The surface that the binder covered was a patch of strands and adjoining loops, where tyrosine, isoleucine, valine and proline lay among glycines, serines and a few charged residues. It belonged to an MD-2-related lipid-recognition domain-containing protein from Streptomycetaceae, possibly represented here by a single domain. All structures and binding effects described here were inferred by computation, and none was observed in an experiment.

Target sequence: MAITWTNAGSSDHLKVSDVSFDPQTPVKGKDLTVTLTGTLNTDVTSGEARSTLKYGIITVLKQNEPLDAAAAGPYAPQIVIPIPADSPSGSYMGSVGLTDQNDQEIACINLSLSLS

Starting minibinder, 73 residues: DIILDVDKEPENEVKIDDDGDKYSVLKFRYKDKDGDTITARKKFYEDDDVEFDGNELRFKNEDGDSVTLRFNN

Here is the predicted structure of the unmutated complex.
């Protein structure tokens, strides 16, 4: 089943034009790479990428990774979500939130996916 | 201290109860001690005492016993 996403951001520095996934269909044991493509309206000197994944309403992953600096303009950060091979089948809900050096929101998206 | 080895392809679904509170329903199968396949359903709310660690889901049943579901797909 295809991964779906919605923009959950408010007053974002990254104007997201597309979100893409590799693999396009999630696979147990294969990392899921999420690419947010868009345009930054300001320079980012540092920041954090926060990812969550829930099995139903139960949190199964929380991760926090640093963001590299990026100049205003075209920007397509990638976030890697590990999917263990022994993950249970079923519905998953995810969230990817990016914040800058001032803890201001760069982007926020929600994901919906299934593993089988 | 109950450990259940969950057969492949459990299902979960997020629902909203009559009061507007979200919960998930986990449908899973396991083999009992006689080798029979048992189908079970378990409801979880966000404030329930439940943990997911690795491939294991732990909660307490109505009798207060710790139950561990092991997912090994």
């Amino acid at each position: 089943m295809a991964i779906t996403w919605t923009n959950a951001g408010s007053s974002d520095h990254l104007k997201v034009s597309d979100v893409s996934f590799d693999p396009q269909t999630p696979v147990k044991g294969k990392d899921l790479t999420v690419t947010l493509t868009g345009t930054l309206n300001t320079d980012v000197t540092s920041g954090e990428a926060r990812s969550t994944l829930k099995y139903g309403i139960i949190t199964v992953l929380k991760q926090n990774e640093p963001l590299d600096a990026a100049a205003a303009g075209p920007y397509a950060p990638q976030i890697v979500i590990p999917i263990p091979a022994d993950s249970p089948s079923g519905s998953y809900m995810g969230s990817v939130g990016l914040t800058d050096q001032n803890d201001q929101e760069i982007a926020c998206i929600n994901l919906s996916l299934s593993l089988s | 201290d109950i450990i259940l080895d969950v057969d492949k392809e459990p299902e979960n679904e997020v629902k909203i109860d009559d009061d507007g509170d979200k919960y998930s329903v986990l449908k899973f199968r396991y083999k009992d001690k006689d080798g029979d396949t048992i189908t079970a359903r378990k409801k979880f709310y966000e404030d329930d005492d439940v943990e997911f660690d690795g491939n294991e889901l732990r909660f307490k049943n109505e009798d207060g016993d710790s139950v561990t579901l092991r997912f090994n797909n």

In the starting model, the binder lay across two stretches of the target, one running from Tyr55 to Val60 and the other from Asp86 to Ser91. Each variant made one replacement in the best design so far, which at first was the starting design.

P10A replaced a binder loop proline that packed against the target's Pro88. It likely made the binder neither tighter nor looser, and was not kept. Ala10 only grazed the target's Tyr55, Ser89 and Gly90, while the binder's Lys8 gained contact with target Asp86 and a backbone hydrogen bond to target Ser89. These gains may have offset the lost proline contact.

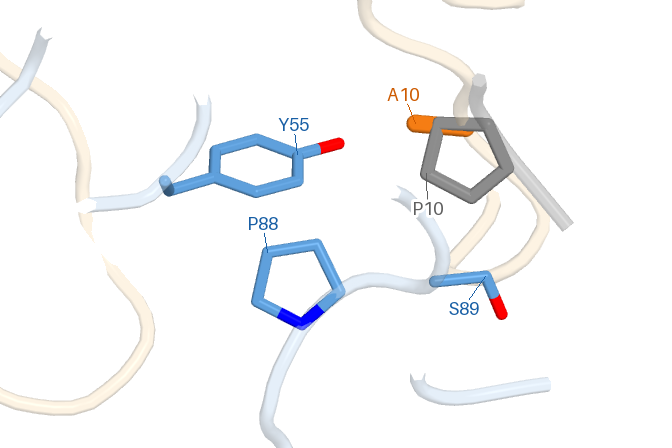
P10A near the target's Tyr55, Pro88 and Ser89, with the old side chain in gray, the new one in orange and target residues in blue. The close-ups each come from a single predicted structure, whose polar contacts are dashed; a bond that most other predictions lack is treated as absent in the text.

F71L changed a phenylalanine in the binder's seventh strand that also rested on the target's Pro88. The variant was predicted to bind far less strongly than the best design so far. No reliable model of the complex emerged. Aromatic faces pack well against proline rings, and leucine probably could not supply the same broad surface.

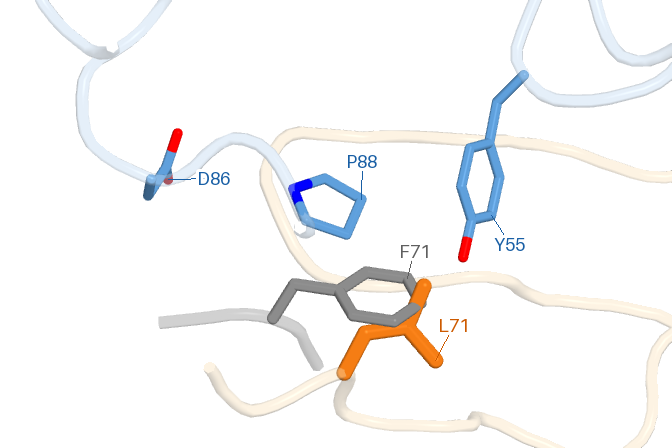
F71L with the target's Tyr55, Asp86 and Pro88.

E46Q took the charge off a binder loop glutamate that lay against the target's Ile57. Predicted affinity went down, and the binder's placement became uncertain. Since glutamine has nearly the same shape, the charge may have mattered, perhaps through attraction to the target's nearby Lys54.

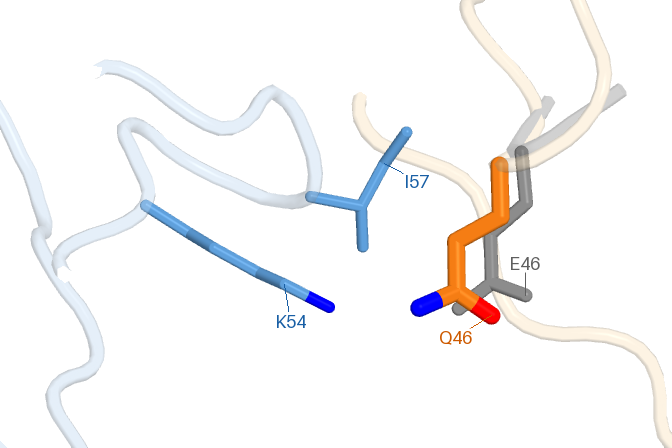
E46Q with the target's Lys54 and Ile57.

E46M put a nonpolar side chain at the same position, beside the target's Ile57. In the predictions it seemed to hurt binding, and it gave no dependable pose. Methionine might suit an isoleucine neighbour, but it apparently did not make up for the missing carboxylate.

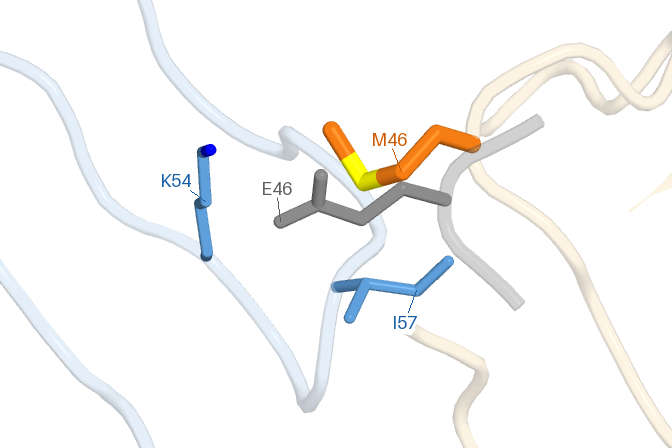
E46M with the target's Lys54 and Ile57.

F71H exchanged the binder's phenyl ring on target Pro88 for a smaller, polar ring. Binding was expected to be far weaker than that of the best design so far, and the complex could not be modelled with confidence. Taken with the leucine result, this suggested that the position needed a ring both large and nonpolar.

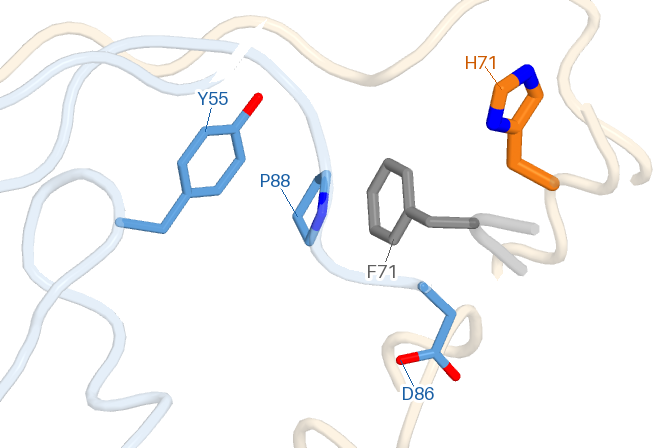
F71H with the target's Tyr55, Asp86 and Pro88.

N12D altered an asparagine in the binder's second strand, which touched the target's Tyr55, Gly90 and Ser91 and hydrogen-bonded to the Ser91 backbone. It likely made the binder looser. The pose was left unresolved. Aspartate cannot donate a hydrogen bond as the asparagine amide can, and its charge may have been costly to bury.

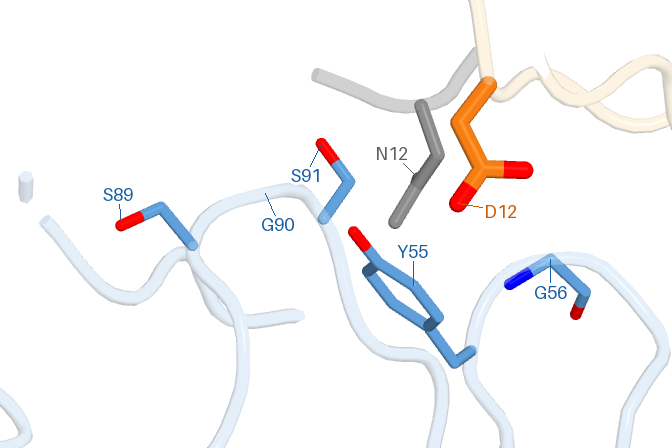
N12D with the target's Tyr55, Gly56, Ser89, Gly90 and Ser91.

E11Y replaced the neighbouring glutamate in that binder strand, which had no persistent contact with the target. The variant was computed to bind less strongly than the best design so far, and had no trustworthy pose. The contacts did not explain this loss.

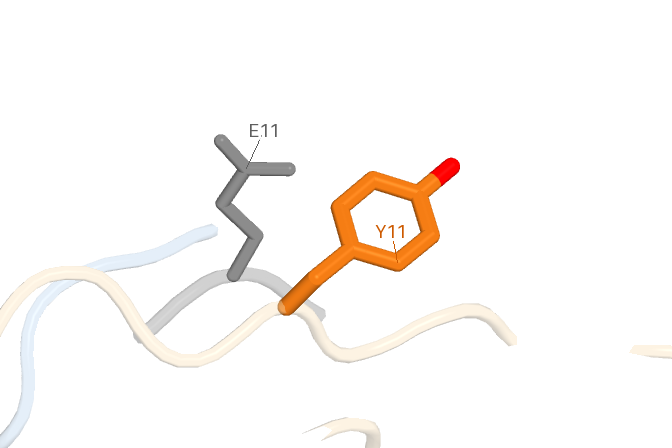
E11Y, with no target residue close enough to be drawn.

F52L reduced a phenylalanine in the binder's fifth strand that packed against the target's Val60 and Pro88. Predicted affinity went up, and this variant became the best design so far. Leu52 kept both contacts, added the target's Tyr55 and formed a backbone-to-backbone hydrogen bond with target Thr59. The smaller, branched side chain may have let the strand settle closer. Contacts elsewhere in this model also differed from the start, including those of the binder's Glu9, Asn12, Ser24 and Glu46.

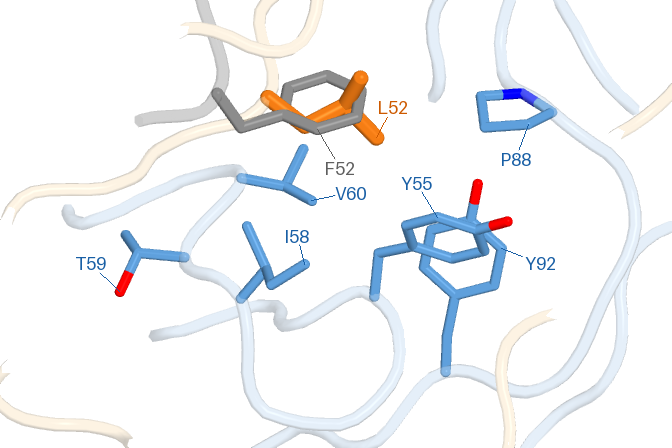
F52L with the target's Tyr55, Ile58, Thr59, Val60, Pro88 and Tyr92.

F44M, made with Leu52 in place, changed a phenylalanine in the binder's fourth strand that rested on the target's Ile58. The modelled effect was severe harm to binding, with no convincing arrangement of the two proteins. The rigid ring may have supported Ile58, or the binder's own sheet, in a way that flexible methionine could not.

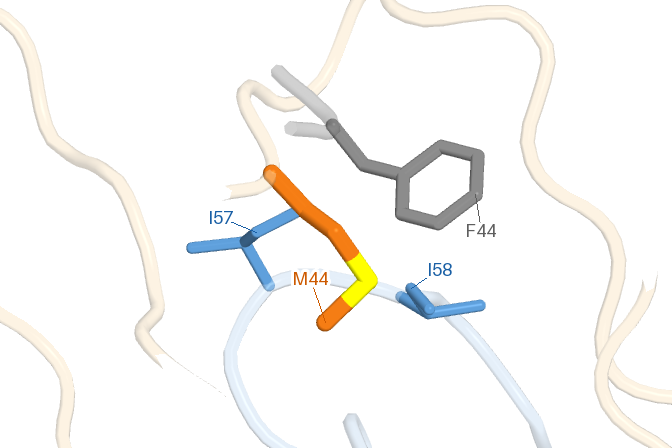
F44M with the target's Ile57 and Ile58.

L52M replaced the binder's new leucine, which touched the target's Tyr55, Val60 and Pro88 and made the backbone bond to Thr59. Binding was expected to be far weaker than that of the best design so far. Met52 reached the same side chains, but the backbone bond was gone. With leucine preferred over both phenylalanine and methionine, a compact, branched shape seemed to matter more than nonpolar character alone.

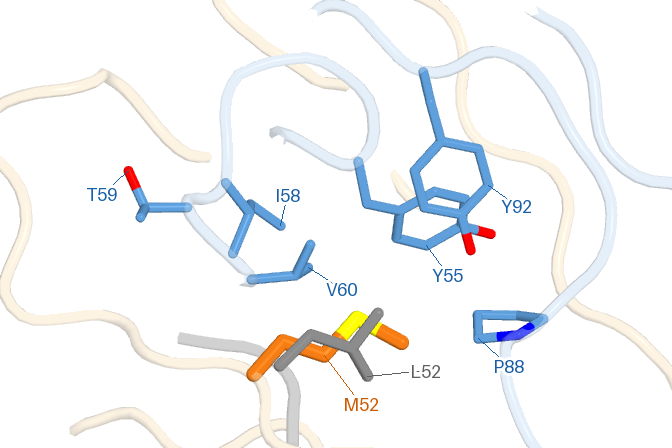
L52M with the target's Tyr55, Ile58, Thr59, Val60, Pro88 and Tyr92.

N12D was then made in the Leu52 design, where the binder's Asn12 packed against the target's Tyr55 and hydrogen-bonded to its backbone. It likely made the binder much looser, and no credible pose was found. Aspartate had now fared poorly in both backgrounds, consistent with a need for a neutral hydrogen-bond donor beside the target's backbone.

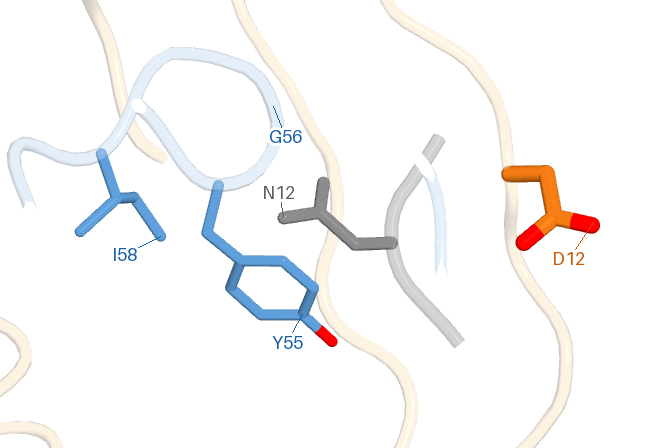
N12D, with the variant laid onto the earlier design's pose, near the target's Tyr55, Gly56 and Ile58.

N55P changed a binder loop asparagine that touched the target's Asp86. The variant was predicted to bind less strongly than the best design so far. Pro55 still touched Asp86, but the hydrogen bonds from binder Asn12 to target Tyr55 and from binder Leu52 to target Thr59 disappeared. Proline restricts the backbone and may have shifted the strand leading into this loop.

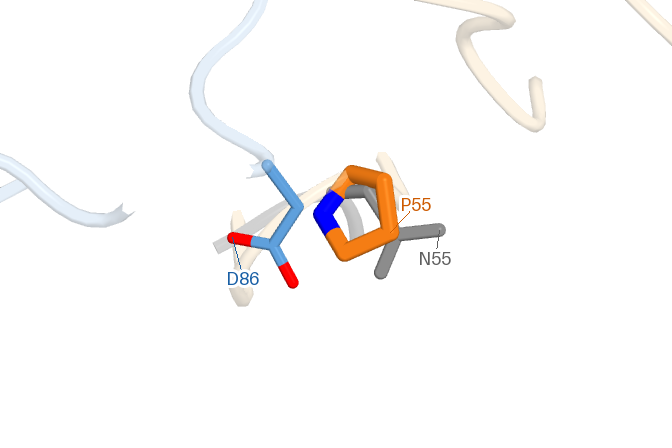
N55P with the target's Asp86.

S24A removed the hydroxyl from a serine in the binder's third strand, which packed against the target's Ile57 and hydrogen-bonded to its backbone. Predicted affinity went down. Ala24 still touched Ile57 but could not make that bond. The binder's Asn12 switched its hydrogen bond from target Tyr55 to Ser91, while binder Phe44 lost target Ile58 and binder Leu52 lost its bond to target Thr59. Alanine apparently gave up a polar contact without adding packing in return.

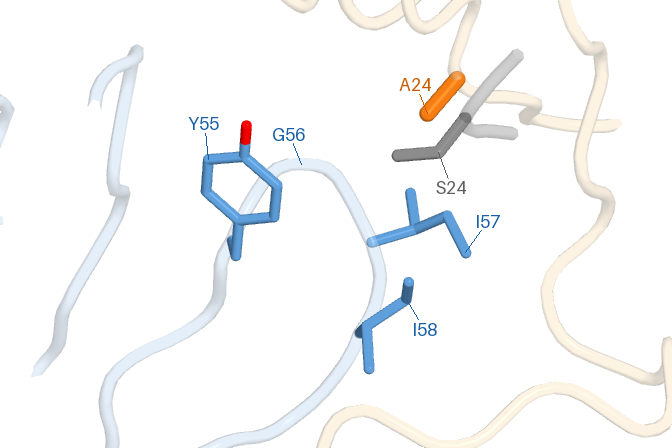
S24A with the target's Tyr55, Gly56, Ile57 and Ile58.

E9N shortened and neutralized a binder loop glutamate that hydrogen-bonded to both the side chain and backbone of the target's Ser89. In the predictions it seemed to hurt binding. Asn9 only brushed Ser89, probably lacking the reach or charge to hold it. The binder's Asn12 again moved its bond from target Tyr55 to Ser91, binder Ser24 lost its packing on target Ile57, and the backbone bond to target Thr59 was lost.

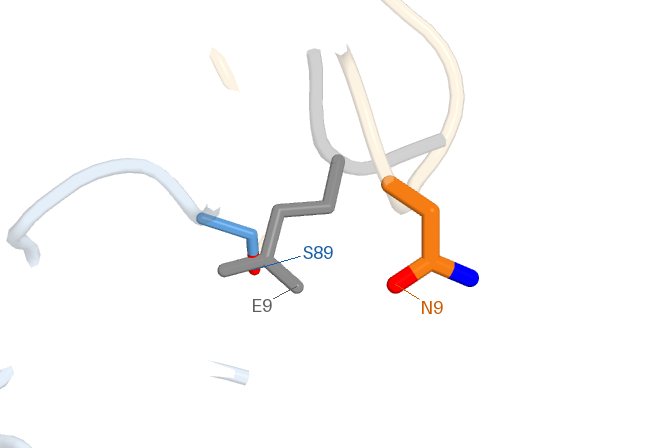
E9N near the target's Ser89, with the old binder laid onto the new pose.

E9F substituted a nonpolar ring for the same glutamate bonded to target Ser89. Binding was expected to be far weaker than that of the best design so far, and the binder found no well-defined position. Phenylalanine could make neither side-chain hydrogen bond, and its bulk may have been unsuited to this polar loop.

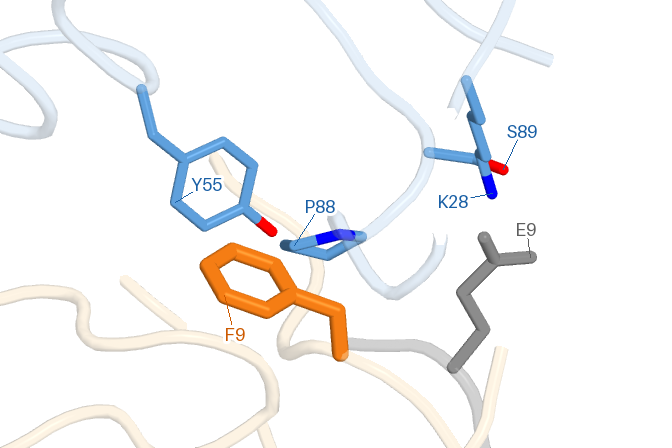
E9F, with the variant laid onto the earlier design's pose, near the target's Lys28, Tyr55, Pro88 and Ser89.

E46F replaced the binder's Glu46, which in the Leu52 design formed a salt bridge with the target's Lys54. It likely made the binder much looser, and the model of the complex was unreliable. Like glutamine and methionine, phenylalanine removed the negative charge, the simplest explanation for all three losses.

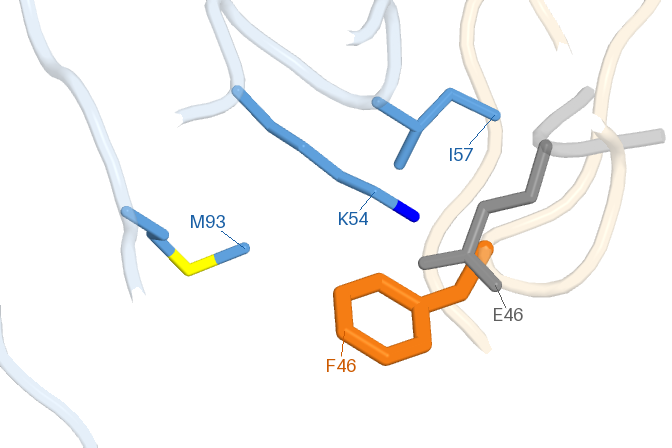
E46F with the target's Lys54, Ile57 and Met93.

E9Y put a hydroxyl-bearing ring in place of the binder glutamate that held target Ser89. The variant was computed to bind far less strongly than the best design so far, with no settled pose. The hydroxyl evidently did not stand in for the carboxylate, which had now been preferred to an amide and to both rings.

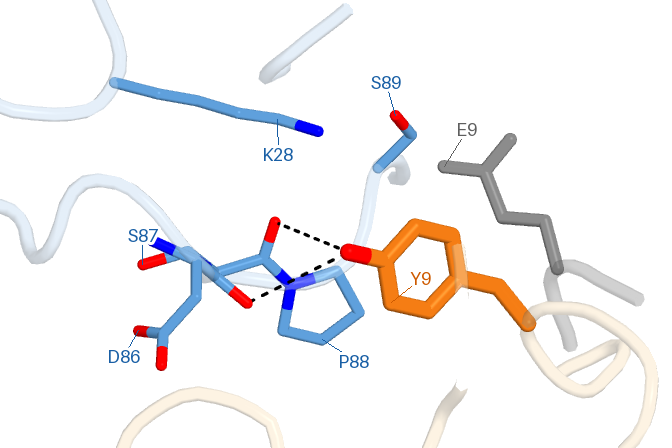
E9Y with the target's Lys28, Asp86, Ser87, Pro88 and Ser89.

V14Y enlarged a valine in the binder's second strand that sat against the target's Gly56. Predicted affinity fell sharply, and the binder could not be placed with any certainty. Packing on glycine means lying close to the target's backbone, which probably left too little room for tyrosine.

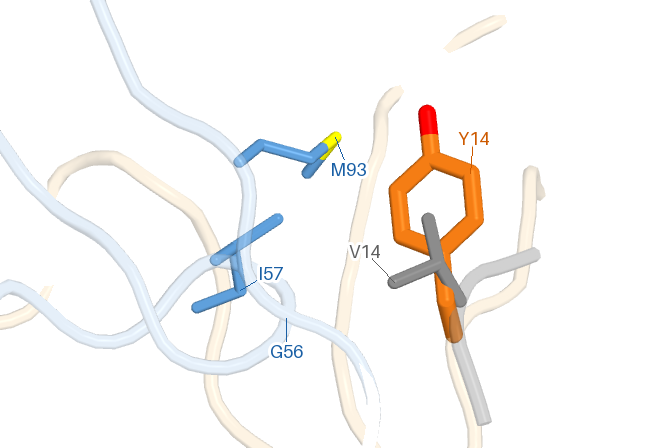
V14Y with the target's Gly56, Ile57 and Met93.

S24M put a long, nonpolar side chain in place of the binder serine that touched target Ile57 and bonded to its backbone. In the predictions it seemed to help binding greatly, and the variant became the best design so far. Met24 packed along the target's Tyr55, Gly56, Ile57 and Ile58. The binder's Pro10 gained contact with target Ser89, and binder Asn12 moved its bond from target Tyr55 to Ser91, also packing there. Binder Phe44 lost target Ile58, and the backbone bond to target Thr59 went too. Alanine had caused much the same rearrangement, so the gain probably came from methionine's wider nonpolar contact.

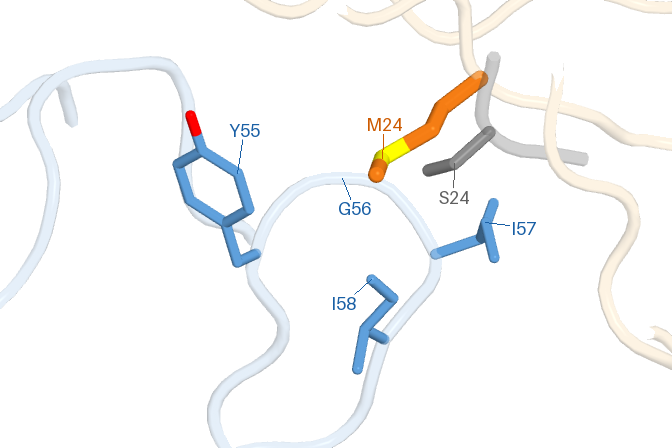
S24M with the target's Tyr55, Gly56, Ile57 and Ile58.

The best design overall carried S24M/F52L. It was predicted to bind far more strongly than the starting design, and its interface was modelled with confidence.

Final sequence: DIILDVDKEPENEVKIDDDGDKYMVLKFRYKDKDGDTITARKKFYEDDDVELDGNELRFKNEDGDSVTLRFNN

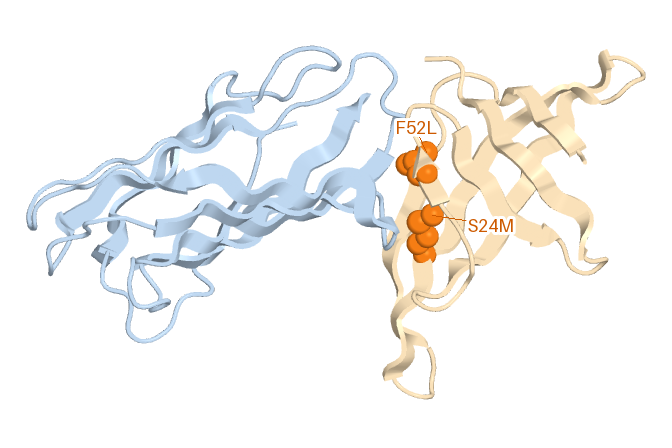
The whole final complex, with the target in pale blue, the binder in pale orange and the side chains that differ from the start as orange spheres.

For this target, the predictions favored nonpolar side chains of well-matched shape over the stretch from Tyr55 to Val60 and over Pro88. On the binder, that meant a long, flexible methionine at 24 along target Tyr55 to Ile58, a branched leucine at 52 against target Tyr55, Val60 and Pro88, a phenylalanine at 71 on target Pro88, and a compact valine at 14 over target Gly56. The binder's Leu26, Val50 and Leu57 added packing, and its Asn73 hydrogen-bonded to target Lys28 and the backbone of Asp86 and Ser87, though none of these was varied.

The predictions also favored a neutral amide at binder position 12, facing the target's backbone, and keeping the binder's Glu9, Glu46 and Phe44. Those three resisted replacement in earlier designs, although the final model no longer showed the bonds to target Ser89, the salt bridge to target Lys54 or Phe44's contact with target Ile58. The binder changes they disfavored were aspartate at 12, aromatic rings at 9, 11, 14 or 46, loss of charge at 9 or 46, alanine at 24, methionine at 44 or 52, proline at 55, and leucine or histidine at 71.